# A nanobody against an archaeal CDC48 N-terminal subdomain

A leucine sits one residue from the end of the target chain, at the tip of a short helix rich in leucine and lysine. The target is a CDC48 N-terminal subdomain-containing protein from a Thermoplasmatota archaeon, and the binder is a nanobody. All structures and binding effects here come from computation rather than measurement.

Target: MKEEITLKVKKSPVESGGRVRVNNSIIEDLDMEDGDLIVVSSKNKDVLVSAYSDEMIEEDNISIRVKDRKKLGVEEEDEVEVRKHEKLLNKLL

Starting nanobody: QVQLQESGGGLVQPGGSLRLSCAASGSVSSFDSSGWYRQPPGKQREWVATIIRSGITYYADSVKGRFAISRDNAKNTVYLQMNDLKPEDTAVYYCNAFEDNVYSWGQGTQVTVSS

Numbering is sequential along each chain, not by an antibody scheme. Substitutions are always in the nanobody, and each variant is compared with the template, the best design so far.

## CDR3 and the target's strand

The starting design has no reliably modelled pose, so its Tyr103 has no assignable contacts. Does p.Tyr103Phe favour or disfavour binding? It favours predicted binding, and the variant becomes the template. Phe103 rests against target Asp46, and their backbones hydrogen-bond. Removing the hydroxyl probably makes the ring easier to bury.

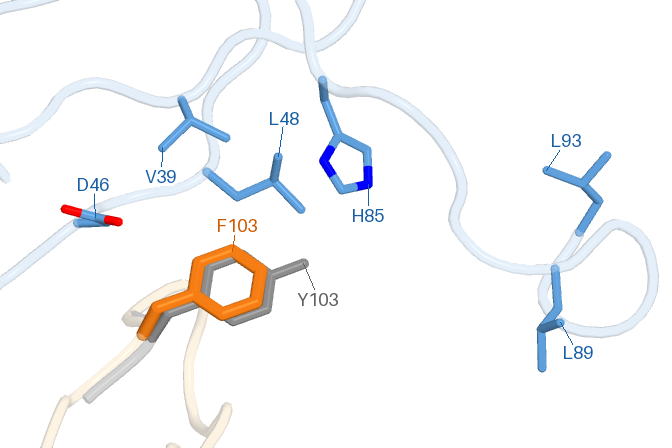
The p.Tyr103Phe substitution near target Asp46, Leu48 and Leu89, with the old side chain gray, the new one orange and target residues blue. Dashes in these pictures mark polar contacts in a single prediction; some don't hold up in repeat predictions, and the text doesn't count them.

Nanobody Ser33 has no steady contact, Tyr58 touches target Leu92, and Phe103 lies on target Asp46. With p.Ser33Gly, p.Tyr58Ile and p.Phe103Arg together, would the nanobody lose grip? Yes, its predicted grip loosens, and the template stays. No dependable pose emerges. Losing two aromatic rings may matter, but no single substitution can be blamed.

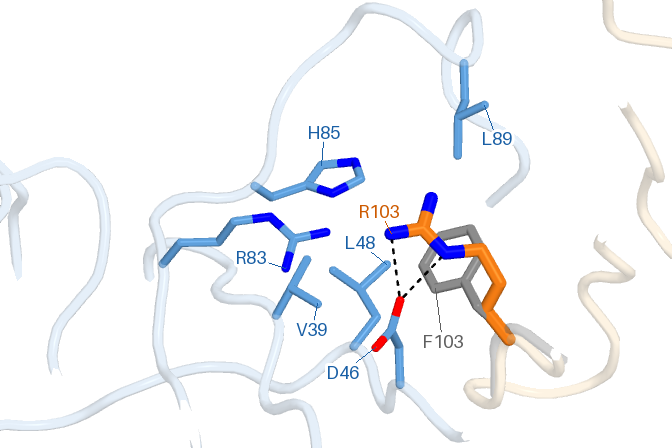
The p.Phe103Arg substitution near target Asp46, Leu48 and Arg83.

True or false: p.Phe103Leu, replacing only the ring beside target Asp46, makes a weaker binder? True, it is predicted to be weaker and is dropped. The pose becomes uncertain, suggesting that hydrophobicity alone cannot replace a flat ring.

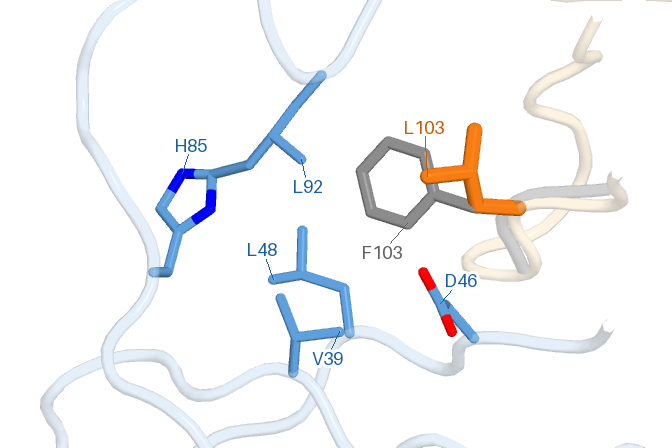
The p.Phe103Leu substitution near target Asp46, Leu48 and Leu92.

## The target's helices and their surroundings

Nanobody Asp100 makes a salt bridge and a backbone hydrogen bond to target Lys71. How is binding affected by p.Asp100Glu? Hardly at all in the prediction, so the template stands. Glu100 keeps the salt bridge but not the hydrogen bond, while nanobody Trp47 and Phe103 gain contact with target Leu92 and Leu93, respectively. These changes may cancel out.

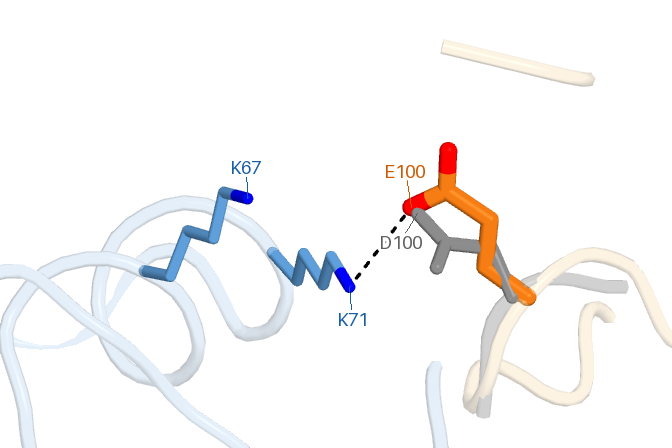
The p.Asp100Glu substitution near target Lys67 and Lys71.

Asn96, in CDR3, touches nothing steadily on the target. Is the p.Asn96Ile variant worse at binding than the template? No, it is predicted to be better, and it takes over. Ile96 nestles against target Leu92, which plausibly prefers a nonpolar neighbour to an amide. Nanobody Ser33 and Tyr37 gain hydrogen bonds to the backbones of target Leu92 and Leu88, respectively, while Asp100 loses its backbone bond to target Lys71.

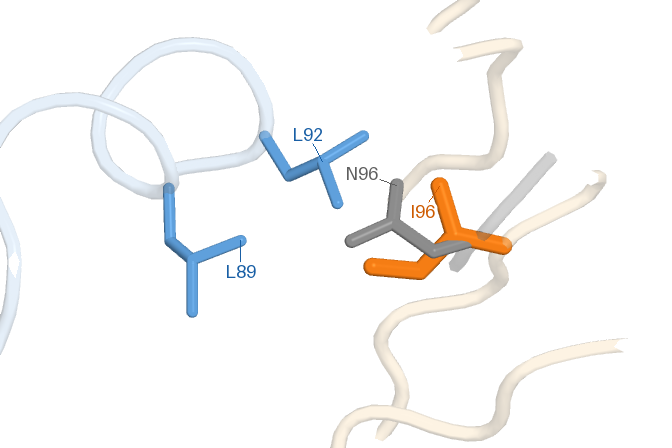
The p.Asn96Ile substitution near target Leu89 and Leu92.

Nanobody Phe103 now touches target Leu89, Leu92 and Leu93 as well as Asp46. Does p.Phe103Val favour or disfavour binding? It disfavours modelled binding and is set aside. Val103 retains the backbone bond to target Asp46 but none of the packing, apparently being too short to reach the leucines.

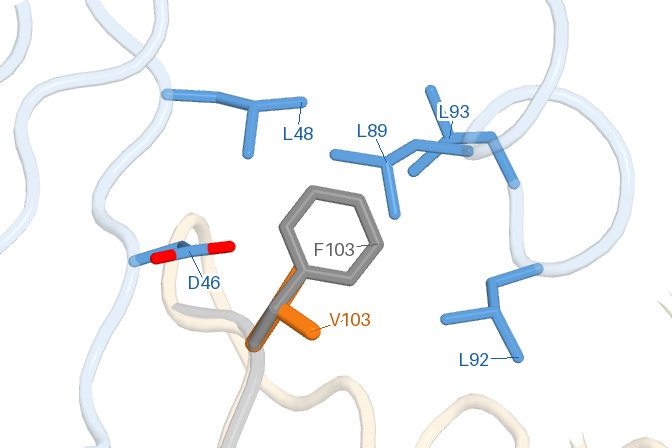
The p.Phe103Val substitution near target Asp46, Leu89, Leu92 and Leu93.

In this template, nanobody Asp100 holds target Lys71 by a salt bridge alone. If the p.Asp100Glu variant were made now, would it lose grip? No, its predicted grip tightens, making it the new template. The salt bridge persists, and nanobody Asn101 comes to rest on target Leu48. With the backbone bond already gone, the longer acid may have nothing to forfeit.

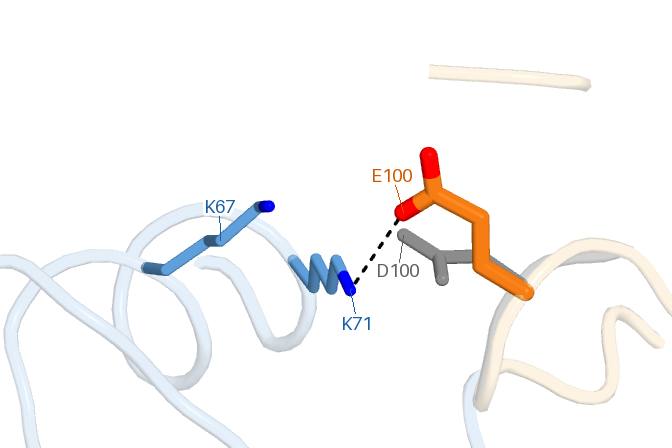
The p.Asp100Glu substitution on the Ile96 template, near target Lys67 and Lys71.

## The nanobody surface around the target's tail

Ser33, in CDR1, touches target Leu92 and hydrogen-bonds to its backbone. True or false: p.Ser33Trp weakens binding? True, predicted binding is far weaker, and the template is kept. The complex has no trustworthy pose. Tryptophan probably crowds a spot that suits a small hydroxyl.

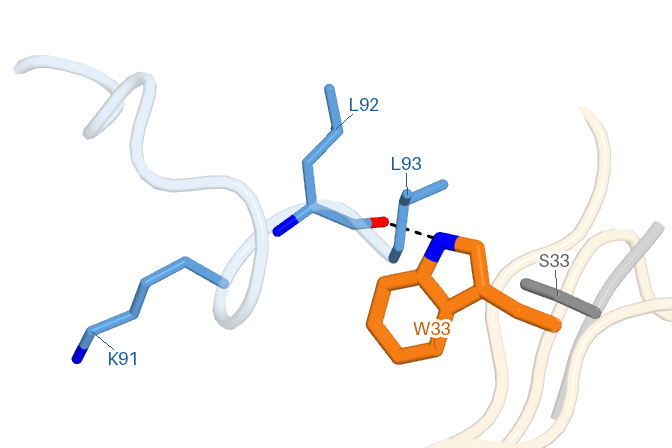
The p.Ser33Trp substitution near target Lys91, Leu92 and Leu93.

Ile52, in CDR2, has no lasting contact with the target. How is binding affected by p.Ile52Trp? Computed binding barely moves, and the template is unchanged. Trp52 covers target Leu92 and Leu93, but nanobody Phe98, Ser104 and Trp105 lose contacts with target Leu92, Lys45 and Asn44, respectively. The losses seem to offset the gains.

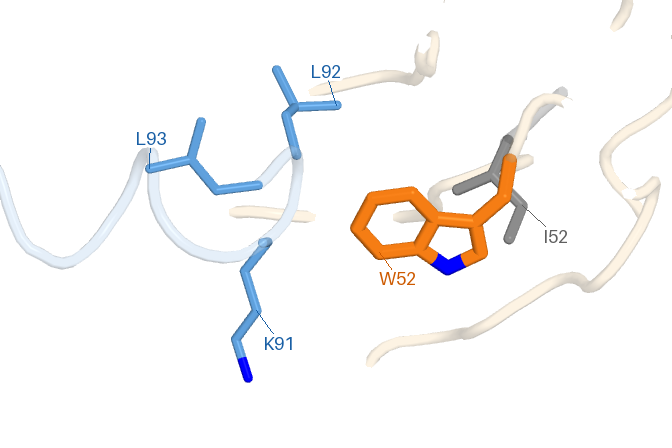
The p.Ile52Trp substitution near target Lys91, Leu92 and Leu93.

Phe31, in CDR1, also lacks a steady target contact. Is the p.Phe31Leu variant a worse binder than the template? Yes, it is predicted to be worse and is discarded. Leu31 makes no steady contact either, yet nanobody Phe98 slips off target Leu92, and Trp105 packs less against target Asn44. The effect looks indirect, perhaps through loop shape.

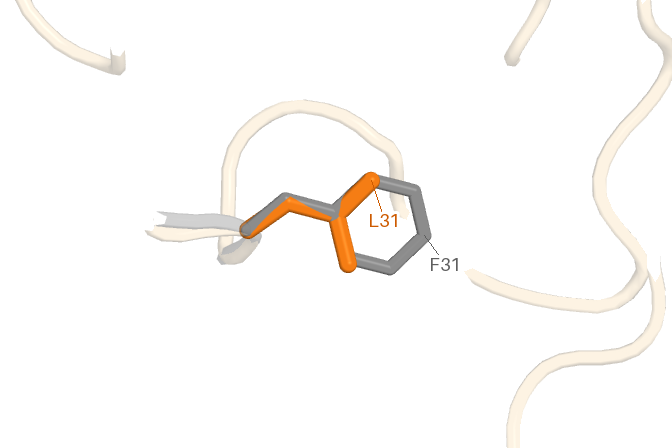
The p.Phe31Leu substitution, with no target residue close enough to draw.

Phe98, in CDR3, lies against target Leu92 and Leu93. Does p.Phe98Ile favour or disfavour binding? It strongly disfavours predicted binding and goes no further. Ile98 only grazes those leucines, and nanobody Ser104 and Trp105 lose their hold on target Lys45 and Asn44. The ring's reach probably helps seat the whole loop.

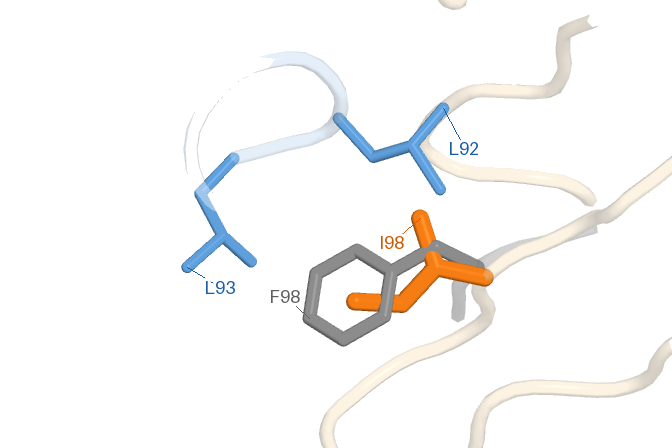
The p.Phe98Ile substitution near target Leu92 and Leu93.

Nanobody Ser34 just brushes target Leu92. Would the p.Ser34Pro variant lose grip? Yes, its expected grip loosens greatly, so the template remains. No reliable pose is found. Proline restricts the backbone and lacks an amide hydrogen, so it may distort the region next to nanobody Ser33.

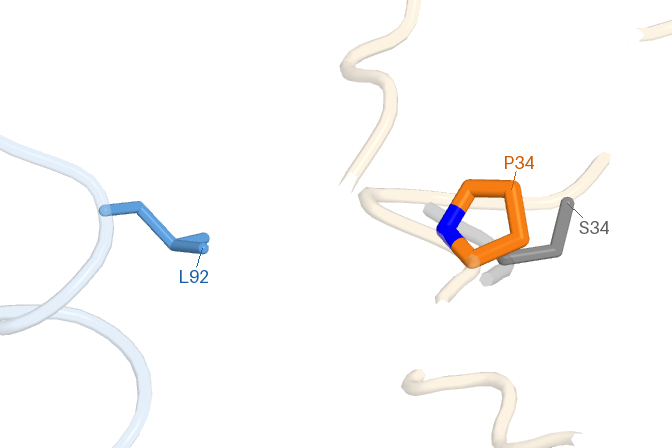
The p.Ser34Pro substitution near target Leu92.

## CDR3 between strand and helices

Nanobody Ser34 skims target Leu92, Ile52 has no steady partner, and Val102 leans on target Lys71. True or false: combining p.Ser34Asp, p.Ile52Trp and p.Val102Thr makes a weaker binder? False, it is predicted to be far stronger and becomes the template.

Asp34 still only skims target Leu92, Trp52 covers target Leu92 and Leu93, and Thr102 touches target Val47 as well as Lys71. Nanobody Glu100 adds a salt bridge to target Lys67. Extra negative charge may suit this lysine-rich site, but Trp52 alone made little difference and the other two substitutions are untested singly, so none can claim the gain.

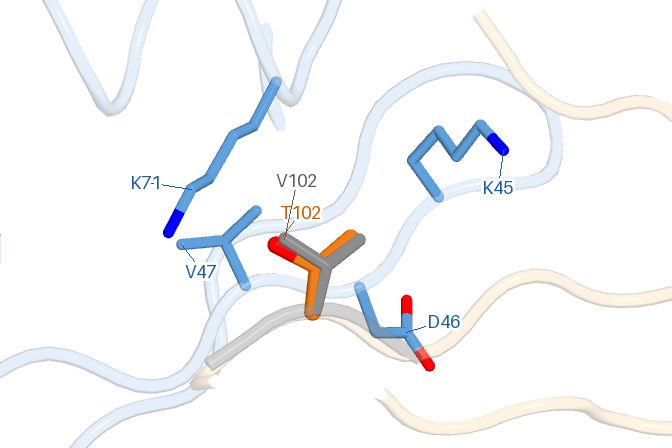
The p.Val102Thr substitution near target Val47 and Lys71.

Nanobody Phe103 still spans target Asp46, Leu89, Leu92 and Leu93. How is binding affected by restoring the hydroxyl with p.Phe103Tyr? Very negatively in the prediction, and Phe103 stays. Tyr103 hydrogen-bonds to the backbone of target Leu92 but leaves Leu89, and nanobody Ser33 and Tyr37 lose their bonds to the target backbone. Accommodating the hydroxyl seems to displace the target's tail.

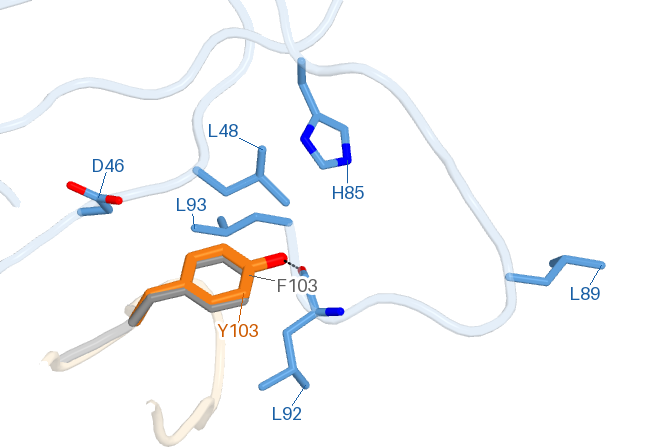
The p.Phe103Tyr substitution near target Asp46, Leu89, Leu92 and Leu93.

Nanobody Ile96 sits against target Leu92. Is the p.Ile96Leu variant worse at binding than the template? Yes, it is computed to be far worse and is not kept. Leu96 still touches target Leu92, but nanobody Phe103 no longer does, and Trp105 loses contact with target Leu89 and a hydrogen bond to target Asn44. Moving the side chain's branch point probably unsettles the neighbouring rings.

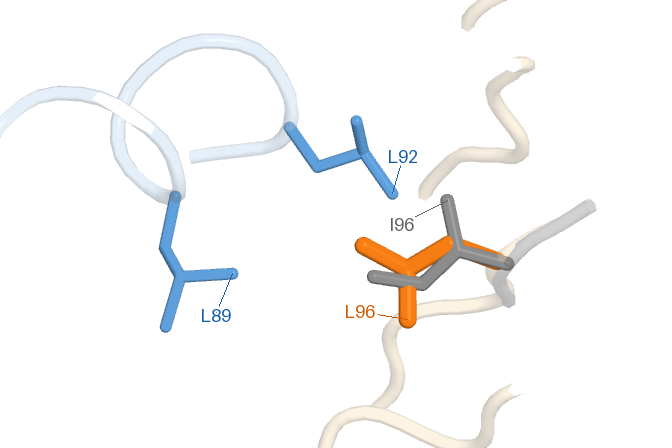
The p.Ile96Leu substitution near target Leu89 and Leu92.

Nanobody Phe98 touches target Leu93, Asn101 hydrogen-bonds to target Leu48, Asp68 and Lys71, and Phe103 links target Asp46 to the terminal leucines. Do p.Phe98Tyr, p.Asn101Lys and p.Phe103Thr together favour or disfavour binding? They strongly disfavour predicted binding, and the template holds. No credible pose remains. Losing the ring at 103 and placing a positive charge near target Lys71 are both plausible causes, but the effects cannot be separated.

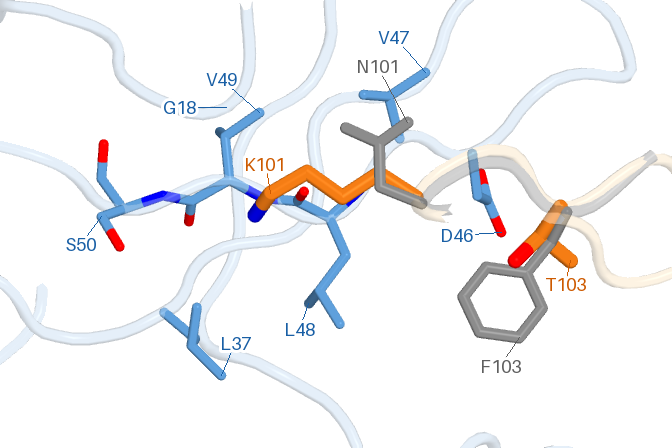
The p.Asn101Lys and p.Phe103Thr substitutions, laid onto the template's pose near target Asp46, Val47 and Leu48.

## What the target asks of a binder

The best design carries p.Ser34Asp, p.Ile52Trp, p.Asn96Ile, p.Asp100Glu, p.Val102Thr and p.Tyr103Phe. It is predicted to bind far better than the start, with a confidently modelled interface.

Final nanobody: QVQLQESGGGLVQPGGSLRLSCAASGSVSSFDSDGWYRQPPGKQREWVATIWRSGITYYADSVKGRFAISRDNAKNTVYLQMNDLKPEDTAVYYCIAFEENTFSWGQGTQVTVSS

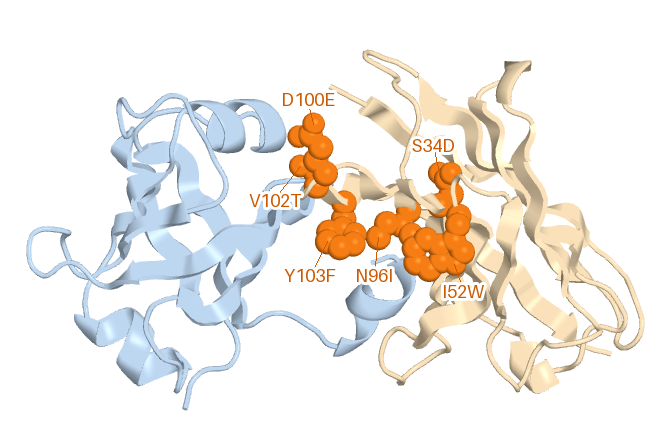
The final complex, with the target pale blue, the nanobody pale orange and side chains that differ from the start shown as orange spheres.

The predictions favour a closely fitted nonpolar cradle for target Leu89, Leu92 and Leu93, with isoleucine at nanobody position 96 and phenylalanine at 98 and 103. Nanobody Ser33, Tyr37 and Thr50 hydrogen-bond to the backbone of that tail. Nanobody Asn101, Phe103 and Trp105 pair backbone to backbone with target Leu48, Asp46 and Asn44, respectively, while glutamate at 100 meets target Lys67 and Lys71. Nanobody Asp34, Trp52 and Thr102 are supported only as a set.

The predictions argue against a smaller side chain or an added hydroxyl at nanobody position 103, isoleucine at 98, leucine at 96 or 31, great bulk at 33 and proline at 34. Around the target's terminal leucines, shape appears to matter as much as hydrophobicity.